# Swap by swap: a minibinder for the exodeoxyribonuclease 7 small subunit

The target is the exodeoxyribonuclease 7 small subunit of Latilactobacillus sakei subsp. sakei: MAEKKLTFEENLAQLEVIVNELETGDVPLEKAMTAFQEGVKLSQTLEETLSQAEKTMAKVMADNGEEVPLDAEEQQ

The starting binder has 72 residues: SKDDFVATIDEAIDTIENLPDASDEIKESKKAHKKLVRDLKEIVKGSDDIEVWKQAMQKVVKALVKVIRLKQ

The site is mostly helical. The target offers a hydrophobic surface that includes Val19, Leu22, Met33, Phe36 and Val40, alongside polar Ser43 and Gln44 and acidic Glu16, Glu23 and Glu47. The binder meets it with three helices.

Each trial swaps binder residues in the working design, the best version so far. All structures and binding changes here are computed predictions, not measurements.

## Trial 1: Val61 to Phe

Q: If Val61 becomes Phe, would you expect a stronger or weaker binder?

A: Weaker, the prediction says. Val61, on helix 3, nestles against the target's Val19, Leu22 and Phe36. With Phe, the binder cannot be placed reliably, perhaps because a rigid ring is too bulky here. Val61 stays.

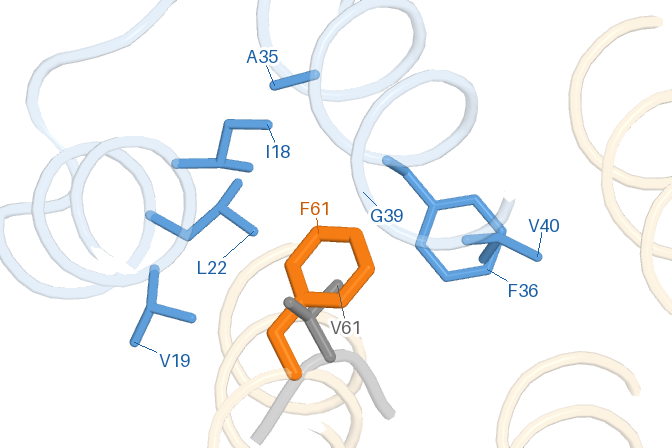
Val61 to Phe, with the old side chain gray, the new one orange, and target residues including Val19, Leu22 and Phe36 blue. The close-ups each come from a single predicted structure, whose polar contacts are dashed; the description keeps to bonds found in a majority of the models.

## Trial 2: Val60 to Thr, Arg69 to Lys

Q: Are Val60 to Thr and Arg69 to Lys together neutral for binding?

A: Yes, they are predicted to be neutral. On helix 3, Thr60 has valine's shape and still touches target Phe36, while Lys69 preserves the positive charge and the salt bridge to target Glu16. Neither is kept.

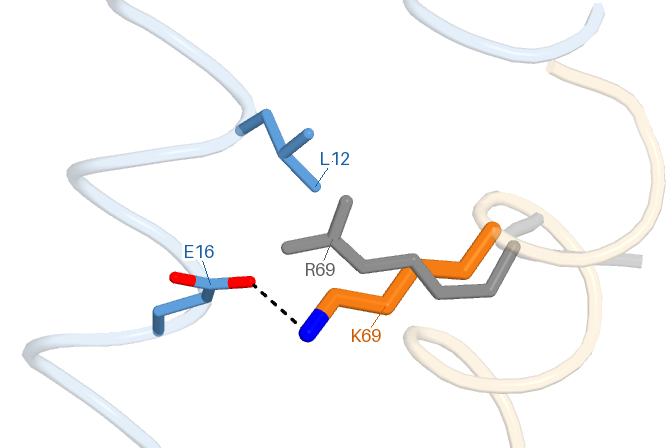
Arg69 to Lys beside target Leu12 and Glu16.

## Trial 3: Leu64 to Tyr, Ile68 to Met, Arg69 to Ile

Q: Do Leu64 to Tyr, Ile68 to Met and Arg69 to Ile weaken or strengthen the association?

A: They weaken it in the model. Leu64 and Ile68 cover the target around Ser43, and Arg69 pairs with target Glu16. The variant adds bulk and removes a charge, but yields no trustworthy structure to show which matters. All are dropped.

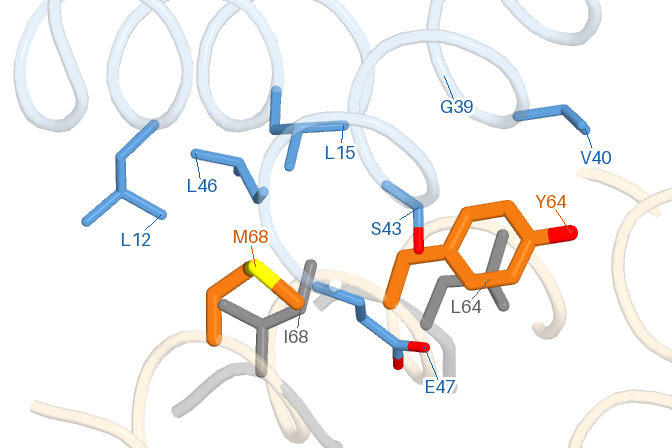
Leu64 to Tyr and Ile68 to Met near target Val40, Ser43 and Leu46.

## Trial 4: Met57 to Phe

Q: Does Met57 to Phe improve binding?

A: No, it is a predicted regression. Met57, on helix 3, lies against target Ala32 and Phe36. The Phe variant's placement is uncertain, but a flexible chain plausibly fits where a flat ring cannot. Met57 stays.

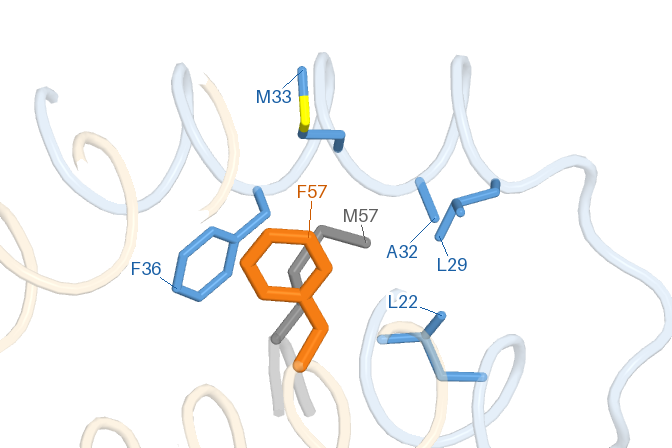
Met57 to Phe among target Ala32, Met33 and Phe36.

## Trial 5: Val37 to Met, Ile68 to His

Q: Do Val37 to Met and Ile68 to His reduce affinity?

A: No, predicted affinity stays about level. On helix 2, Met37 keeps target Phe36 and reaches Val40. His68 hydrogen-bonds to target Ser43 but loses isoleucine's contact with Phe8, and helix 1 contacts rearrange. Gains and losses may cancel, and neither swap is kept.

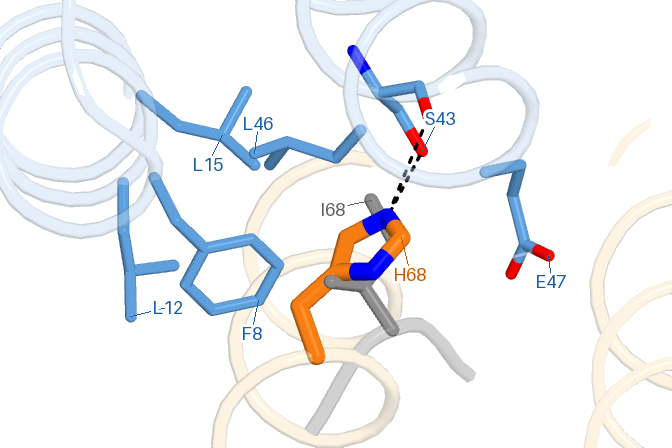
Ile68 to His near target Phe8, Ser43 and Leu46.

## Trial 6: Ile26 to Tyr, Ile68 to Met

Q: How do Ile26 to Tyr and Ile68 to Met look for binding?

A: Poor: modelled binding deteriorates. Ile26, on helix 2, touches target Glu47, Glu48 and Ser51, while Ile68 reaches target Phe8 and Leu46. No dependable complex emerges for the variant. Met68 also featured in trial 3, which makes it a suspect without isolating it. Both swaps are dropped.

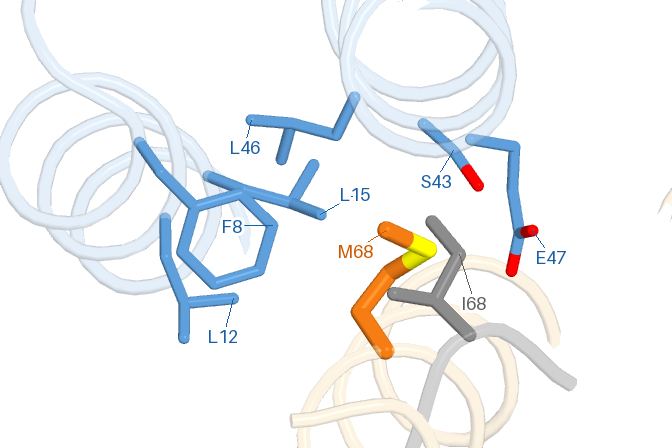
Ile68 to Met beside target Phe8, Leu46 and Glu47.

## Trial 7: Ile50 to Trp, Val61 to Leu, Arg69 to Lys

Q: Would Ile50 to Trp, Val61 to Leu and Arg69 to Lys make a stronger or weaker binder?

A: Far stronger, by prediction. Trp50 keeps target Leu29 and adds Ala32. Leu61 holds target Val19 and Phe36, trading Leu22 for Gly39 and Val40. Lys69 retains the bridge to target Glu16 and adds Leu12.

The binder also shifts, bringing its Phe5 and Thr8 onto target Phe36 at the cost of some other helix 1 contacts. Leucine may supply reach that valine lacks without phenylalanine's bulk, though the credit belongs to the set. This becomes the working design.

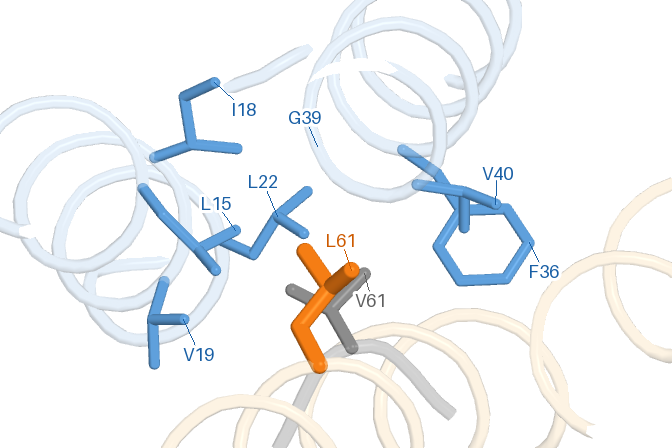
Val61 to Leu among target Val19, Phe36, Gly39 and Val40.

## Trial 8: Trp50 to Asp

Q: Is Trp50 to Asp a neutral change for binding?

A: No, it is predicted to be beneficial. Asp50, early in helix 3, still touches target Leu29 but gives up Ala32. The binder's Trp53 now meets target Leu29 and its Lys54 hydrogen-bonds to the backbone of target Val27, although Met57 loses target Leu22. Removing the large ring may let these neighbors settle. Asp50 is kept.

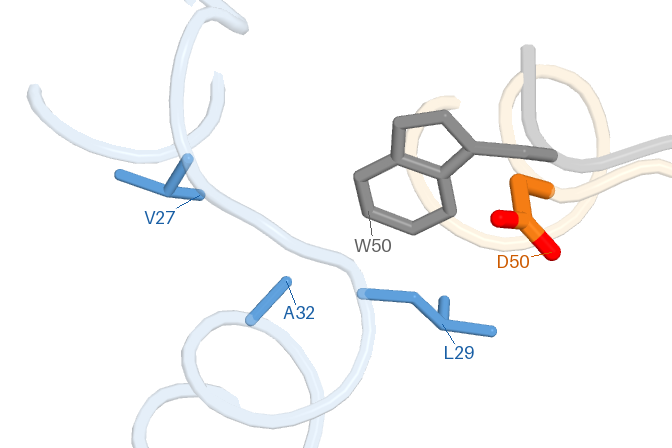
Trp50 to Asp near target Val27, Leu29 and Ala32.

## Trial 9: Gln58 to Ile, Lys71 to Tyr

Q: Do Gln58 to Ile and Lys71 to Tyr weaken or strengthen the association?

A: They strengthen it in the model. Gln58 touches target Glu23, and Ile58 adds Leu22. Lys71 has no consistent partner, whereas Tyr71 rests on target Leu50. The binder's Gln72 also gains target Leu12. Both swaps extend hydrophobic contact along helix 3, so either could be responsible. Both are kept.

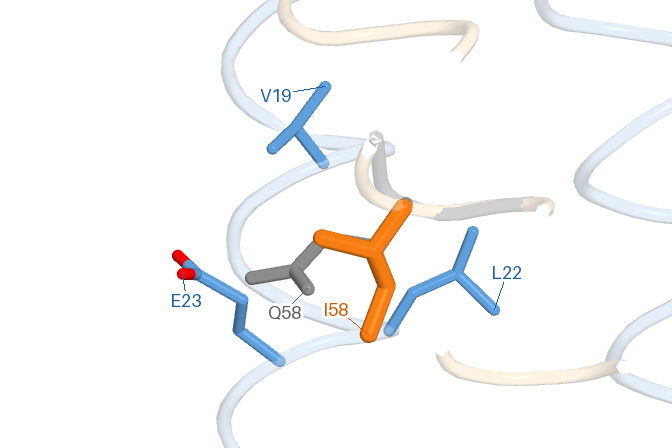
Gln58 to Ile beside target Val19, Leu22 and Glu23.

## Trial 10: Thr15 to Val

Q: Is Thr15 to Val an improvement?

A: No, predicted binding is about the same. On helix 1, Val15 keeps threonine's contacts with target Ser43 and Glu47 and adds Gln44. A greasier side chain seems to gain little on this polar patch. Thr15 stays.

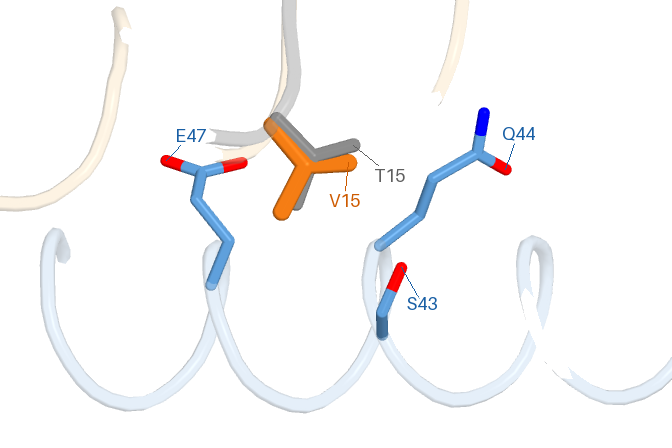
Thr15 to Val facing target Ser43, Gln44 and Glu47.

## Trial 11: Ile58 to His

Q: Does Ile58 to His reduce affinity?

A: No, computed affinity hardly moves. His58 keeps target Leu22 and Glu23 and adds Val19. However, the binder's Leu61 and Lys62 lose that valine, and Lys62 loses its bridge to target Glu23, so contact seems mostly redistributed. Ile58 stays.

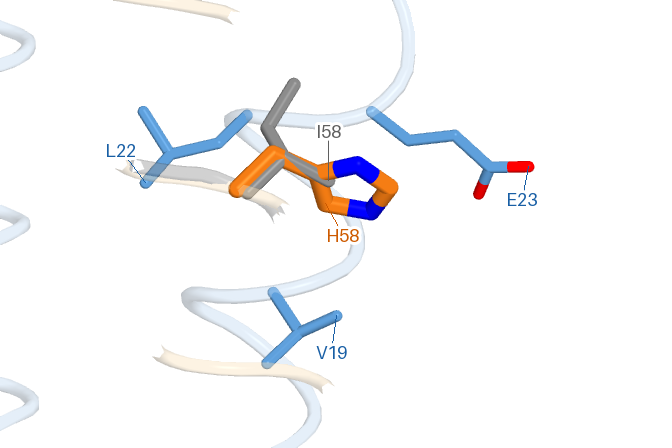
Ile58 to His beside target Val19, Leu22 and Glu23.

## Trial 12: Thr15 to His, Asn18 to Ala

Q: How do Thr15 to His and Asn18 to Ala look?

A: Unremarkable, with predicted binding little changed. His15 leaves target Glu47 and hydrogen-bonds to Ser43 and the Val40 backbone, while Ala18 touches target Glu47 as asparagine does. The binder's Glu11 loses its bond to target Gln44, possibly offsetting the gains. Neither is kept.

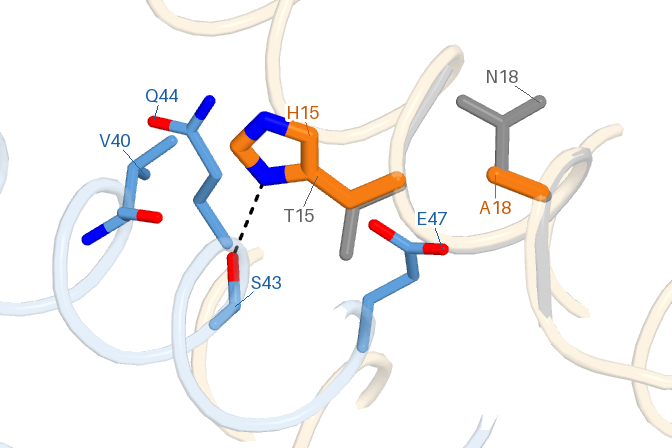
Thr15 to His and Asn18 to Ala near target Val40, Ser43 and Glu47.

## Trial 13: Val65 to Tyr

Q: If Val65 becomes Tyr, is the binder stronger or weaker?

A: Neither; the prediction is comparable to before. On helix 3, Tyr65 keeps target Leu15 and Glu16, adds Leu12 and hydrogen-bonds to Glu16. The binder's Lys69 loses its bridge to that same glutamate, suggesting an even exchange. Val65 stays.

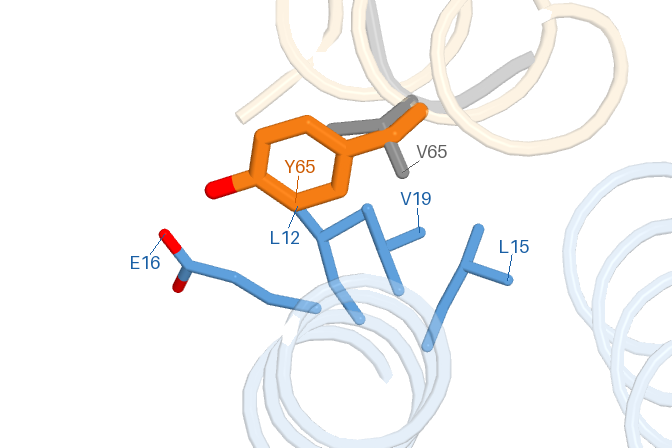
Val65 to Tyr among target Leu12, Leu15 and Glu16.

## Trial 14: Lys62 to Val

Q: Is Lys62 to Val neutral for binding?

A: Yes, as modelled. Lys62, on helix 3, leans on target Val19 and forms a salt bridge with Glu23, while the shorter valine only grazes them. The bridge may be worth little, as is common when water competes for the charges. Lys62 stays.

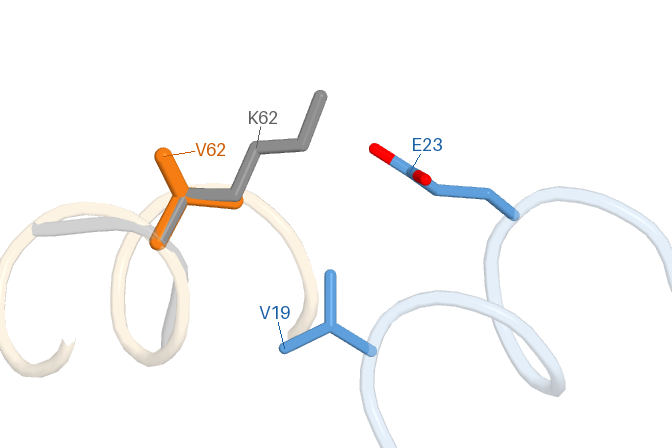
Lys62 to Val opposite target Val19 and Glu23.

## Trial 15: Thr15 to Ser, Asn18 to Tyr

Q: Do Thr15 to Ser and Asn18 to Tyr weaken or strengthen the association?

A: They are predicted to do neither. Ser15 replaces threonine's packing with hydrogen bonding to target Ser43. Tyr18 keeps target Glu47 and bonds through its own backbone to target Ser51. The binder's Glu11 again loses target Gln44, and neither swap is kept.

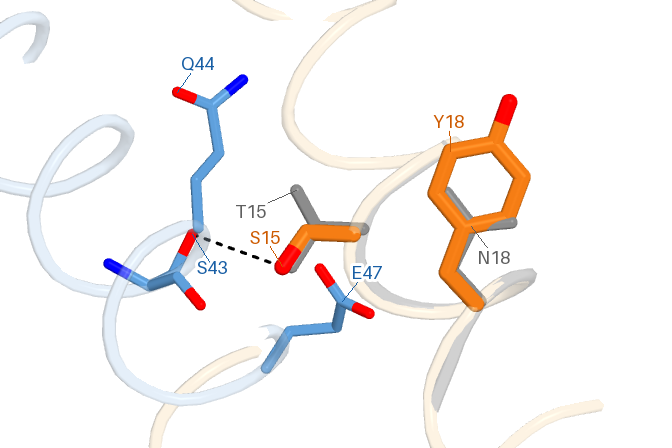
Thr15 to Ser and Asn18 to Tyr near target Ser43, Gln44 and Glu47.

## Trial 16: Asn18 to Glu, Asp50 to Ser

Q: Do Asn18 to Glu and Asp50 to Ser improve binding?

A: No, computed binding is much as before. Glu18 still touches target Glu47, despite their like charges. Ser50 meets target Leu29 as aspartate does, suggesting that trial 8 owes more to size than to charge. The working design stands.

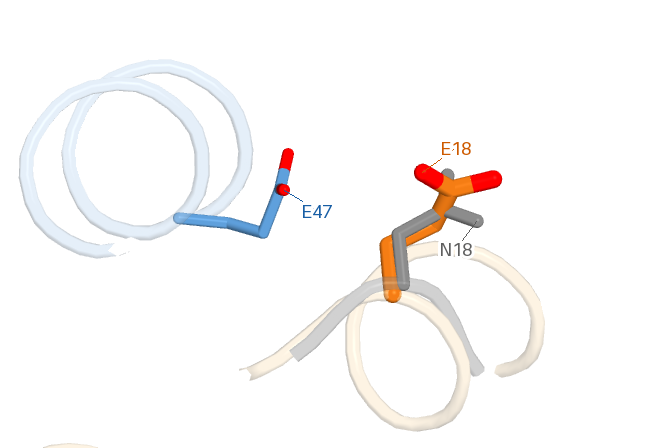
Asn18 to Glu beside target Glu47.

## Trial 17: Ile68 to Leu, Lys69 to Arg

Q: Do Ile68 to Leu and Lys69 to Arg reduce affinity?

A: No, expected affinity holds about steady. Leu68 keeps target Phe8, Ser43 and Leu46 and adds Leu12. Arg69 reproduces lysine's contacts with target Leu12 and Glu16. Both swaps conserve the local chemistry, and neither is kept.

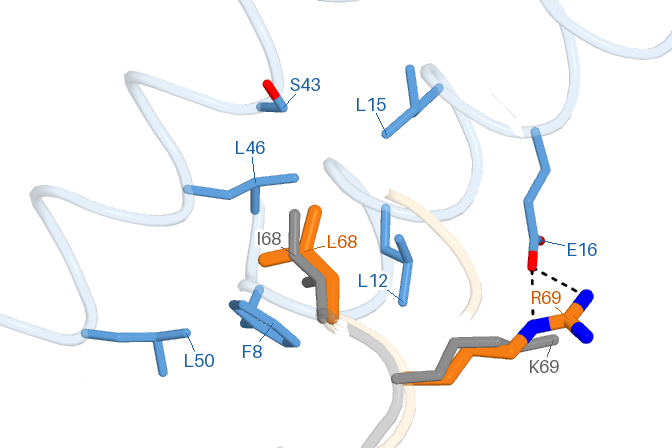
Ile68 to Leu and Lys69 to Arg near target Phe8, Leu12 and Glu16.

## Trial 18: Ala12 to Glu, Leu64 to Gln, Ile68 to Val

Q: How do Ala12 to Glu, Leu64 to Gln and Ile68 to Val look?

A: Poor: predicted binding declines. Glu12, on helix 1, keeps target Val40 and hydrogen-bonds to Ser43. Gln64 keeps target Ser43 and adds Leu15, while Val68 trades target Ser43 for Leu12. Elsewhere, binder Ile9 loses target Phe36 and binder Leu61 loses target Val19. Pressing polar groups against hydrophobic surface may be costly, but no swap is isolated. All are dropped.

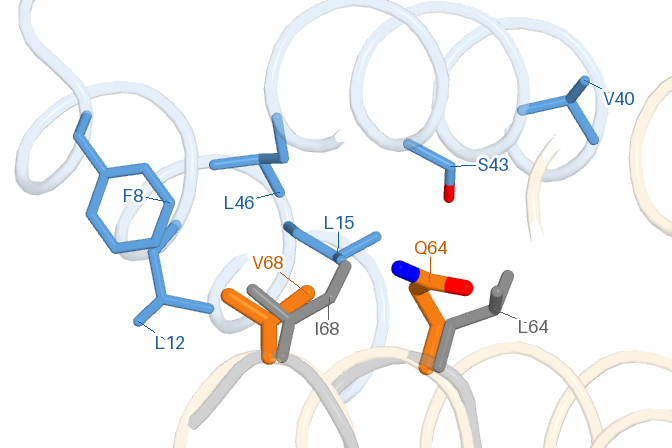
Leu64 to Gln and Ile68 to Val near target Leu12, Leu15 and Ser43.

## Trial 19: Leu19 to Met, Trp53 to Ala, Ile68 to Leu

Q: Would Leu19 to Met, Trp53 to Ala and Ile68 to Leu give a stronger or weaker binder?

A: Neither, according to the model. Met19, in a loop, stays against target Glu47, and Leu68 again adds target Leu12. Trp53 covers target Leu29 and Met33, whereas Ala53 only brushes Leu29. The contacts do not explain why that loss is tolerated. None is kept.

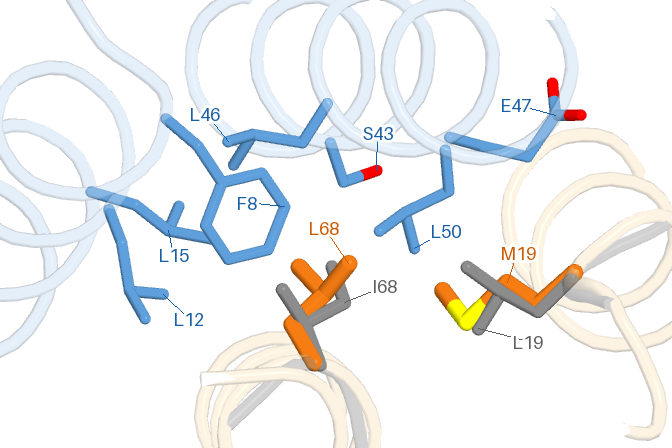
Leu19 to Met and Ile68 to Leu near target Phe8, Leu12 and Glu47.

## The final design

The best design overall comes from trial 9: SKDDFVATIDEAIDTIENLPDASDEIKESKKAHKKLVRDLKEIVKGSDDDEVWKQAMIKVLKALVKVIKLYQ

It carries Ile50 to Asp, Gln58 to Ile, Val61 to Leu, Arg69 to Lys and Lys71 to Tyr, all on helix 3, and is predicted to bind far better than the start.

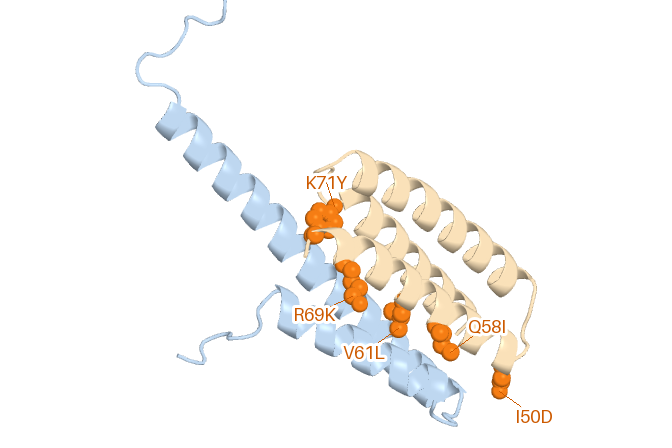
The final complex, with the target pale blue, the binder pale orange and side chains that differ from the start as orange spheres.

## What this target wants from a binder

The predictions favor a long hydrophobic face on helix 3, supported by helix 1. At its center, binder Phe5, Thr8, Ile9, Met57, Val60 and Leu61 gather around target Phe36. Flexible, nonaromatic side chains suit binder positions 57 and 61, and Phe fares worse at either.

Further out on the binder, the predictions favor a small residue over Trp at 50, and Ile58 together with Tyr71 to reach target Leu22 and Leu50. Leu at 64, Ile or Leu at 68, and Lys or Arg at 69 complete the face. Combinations containing Met68, or Tyr or Gln at 64, are best avoided, though individual blame is uncertain.

Binder positions 15, 18, 62 and 65 tolerate the swaps tried. New hydrogen bonds there tend to come with the loss of existing polar contacts, so the predictions favor well-fitted hydrophobic contact over adding more of them.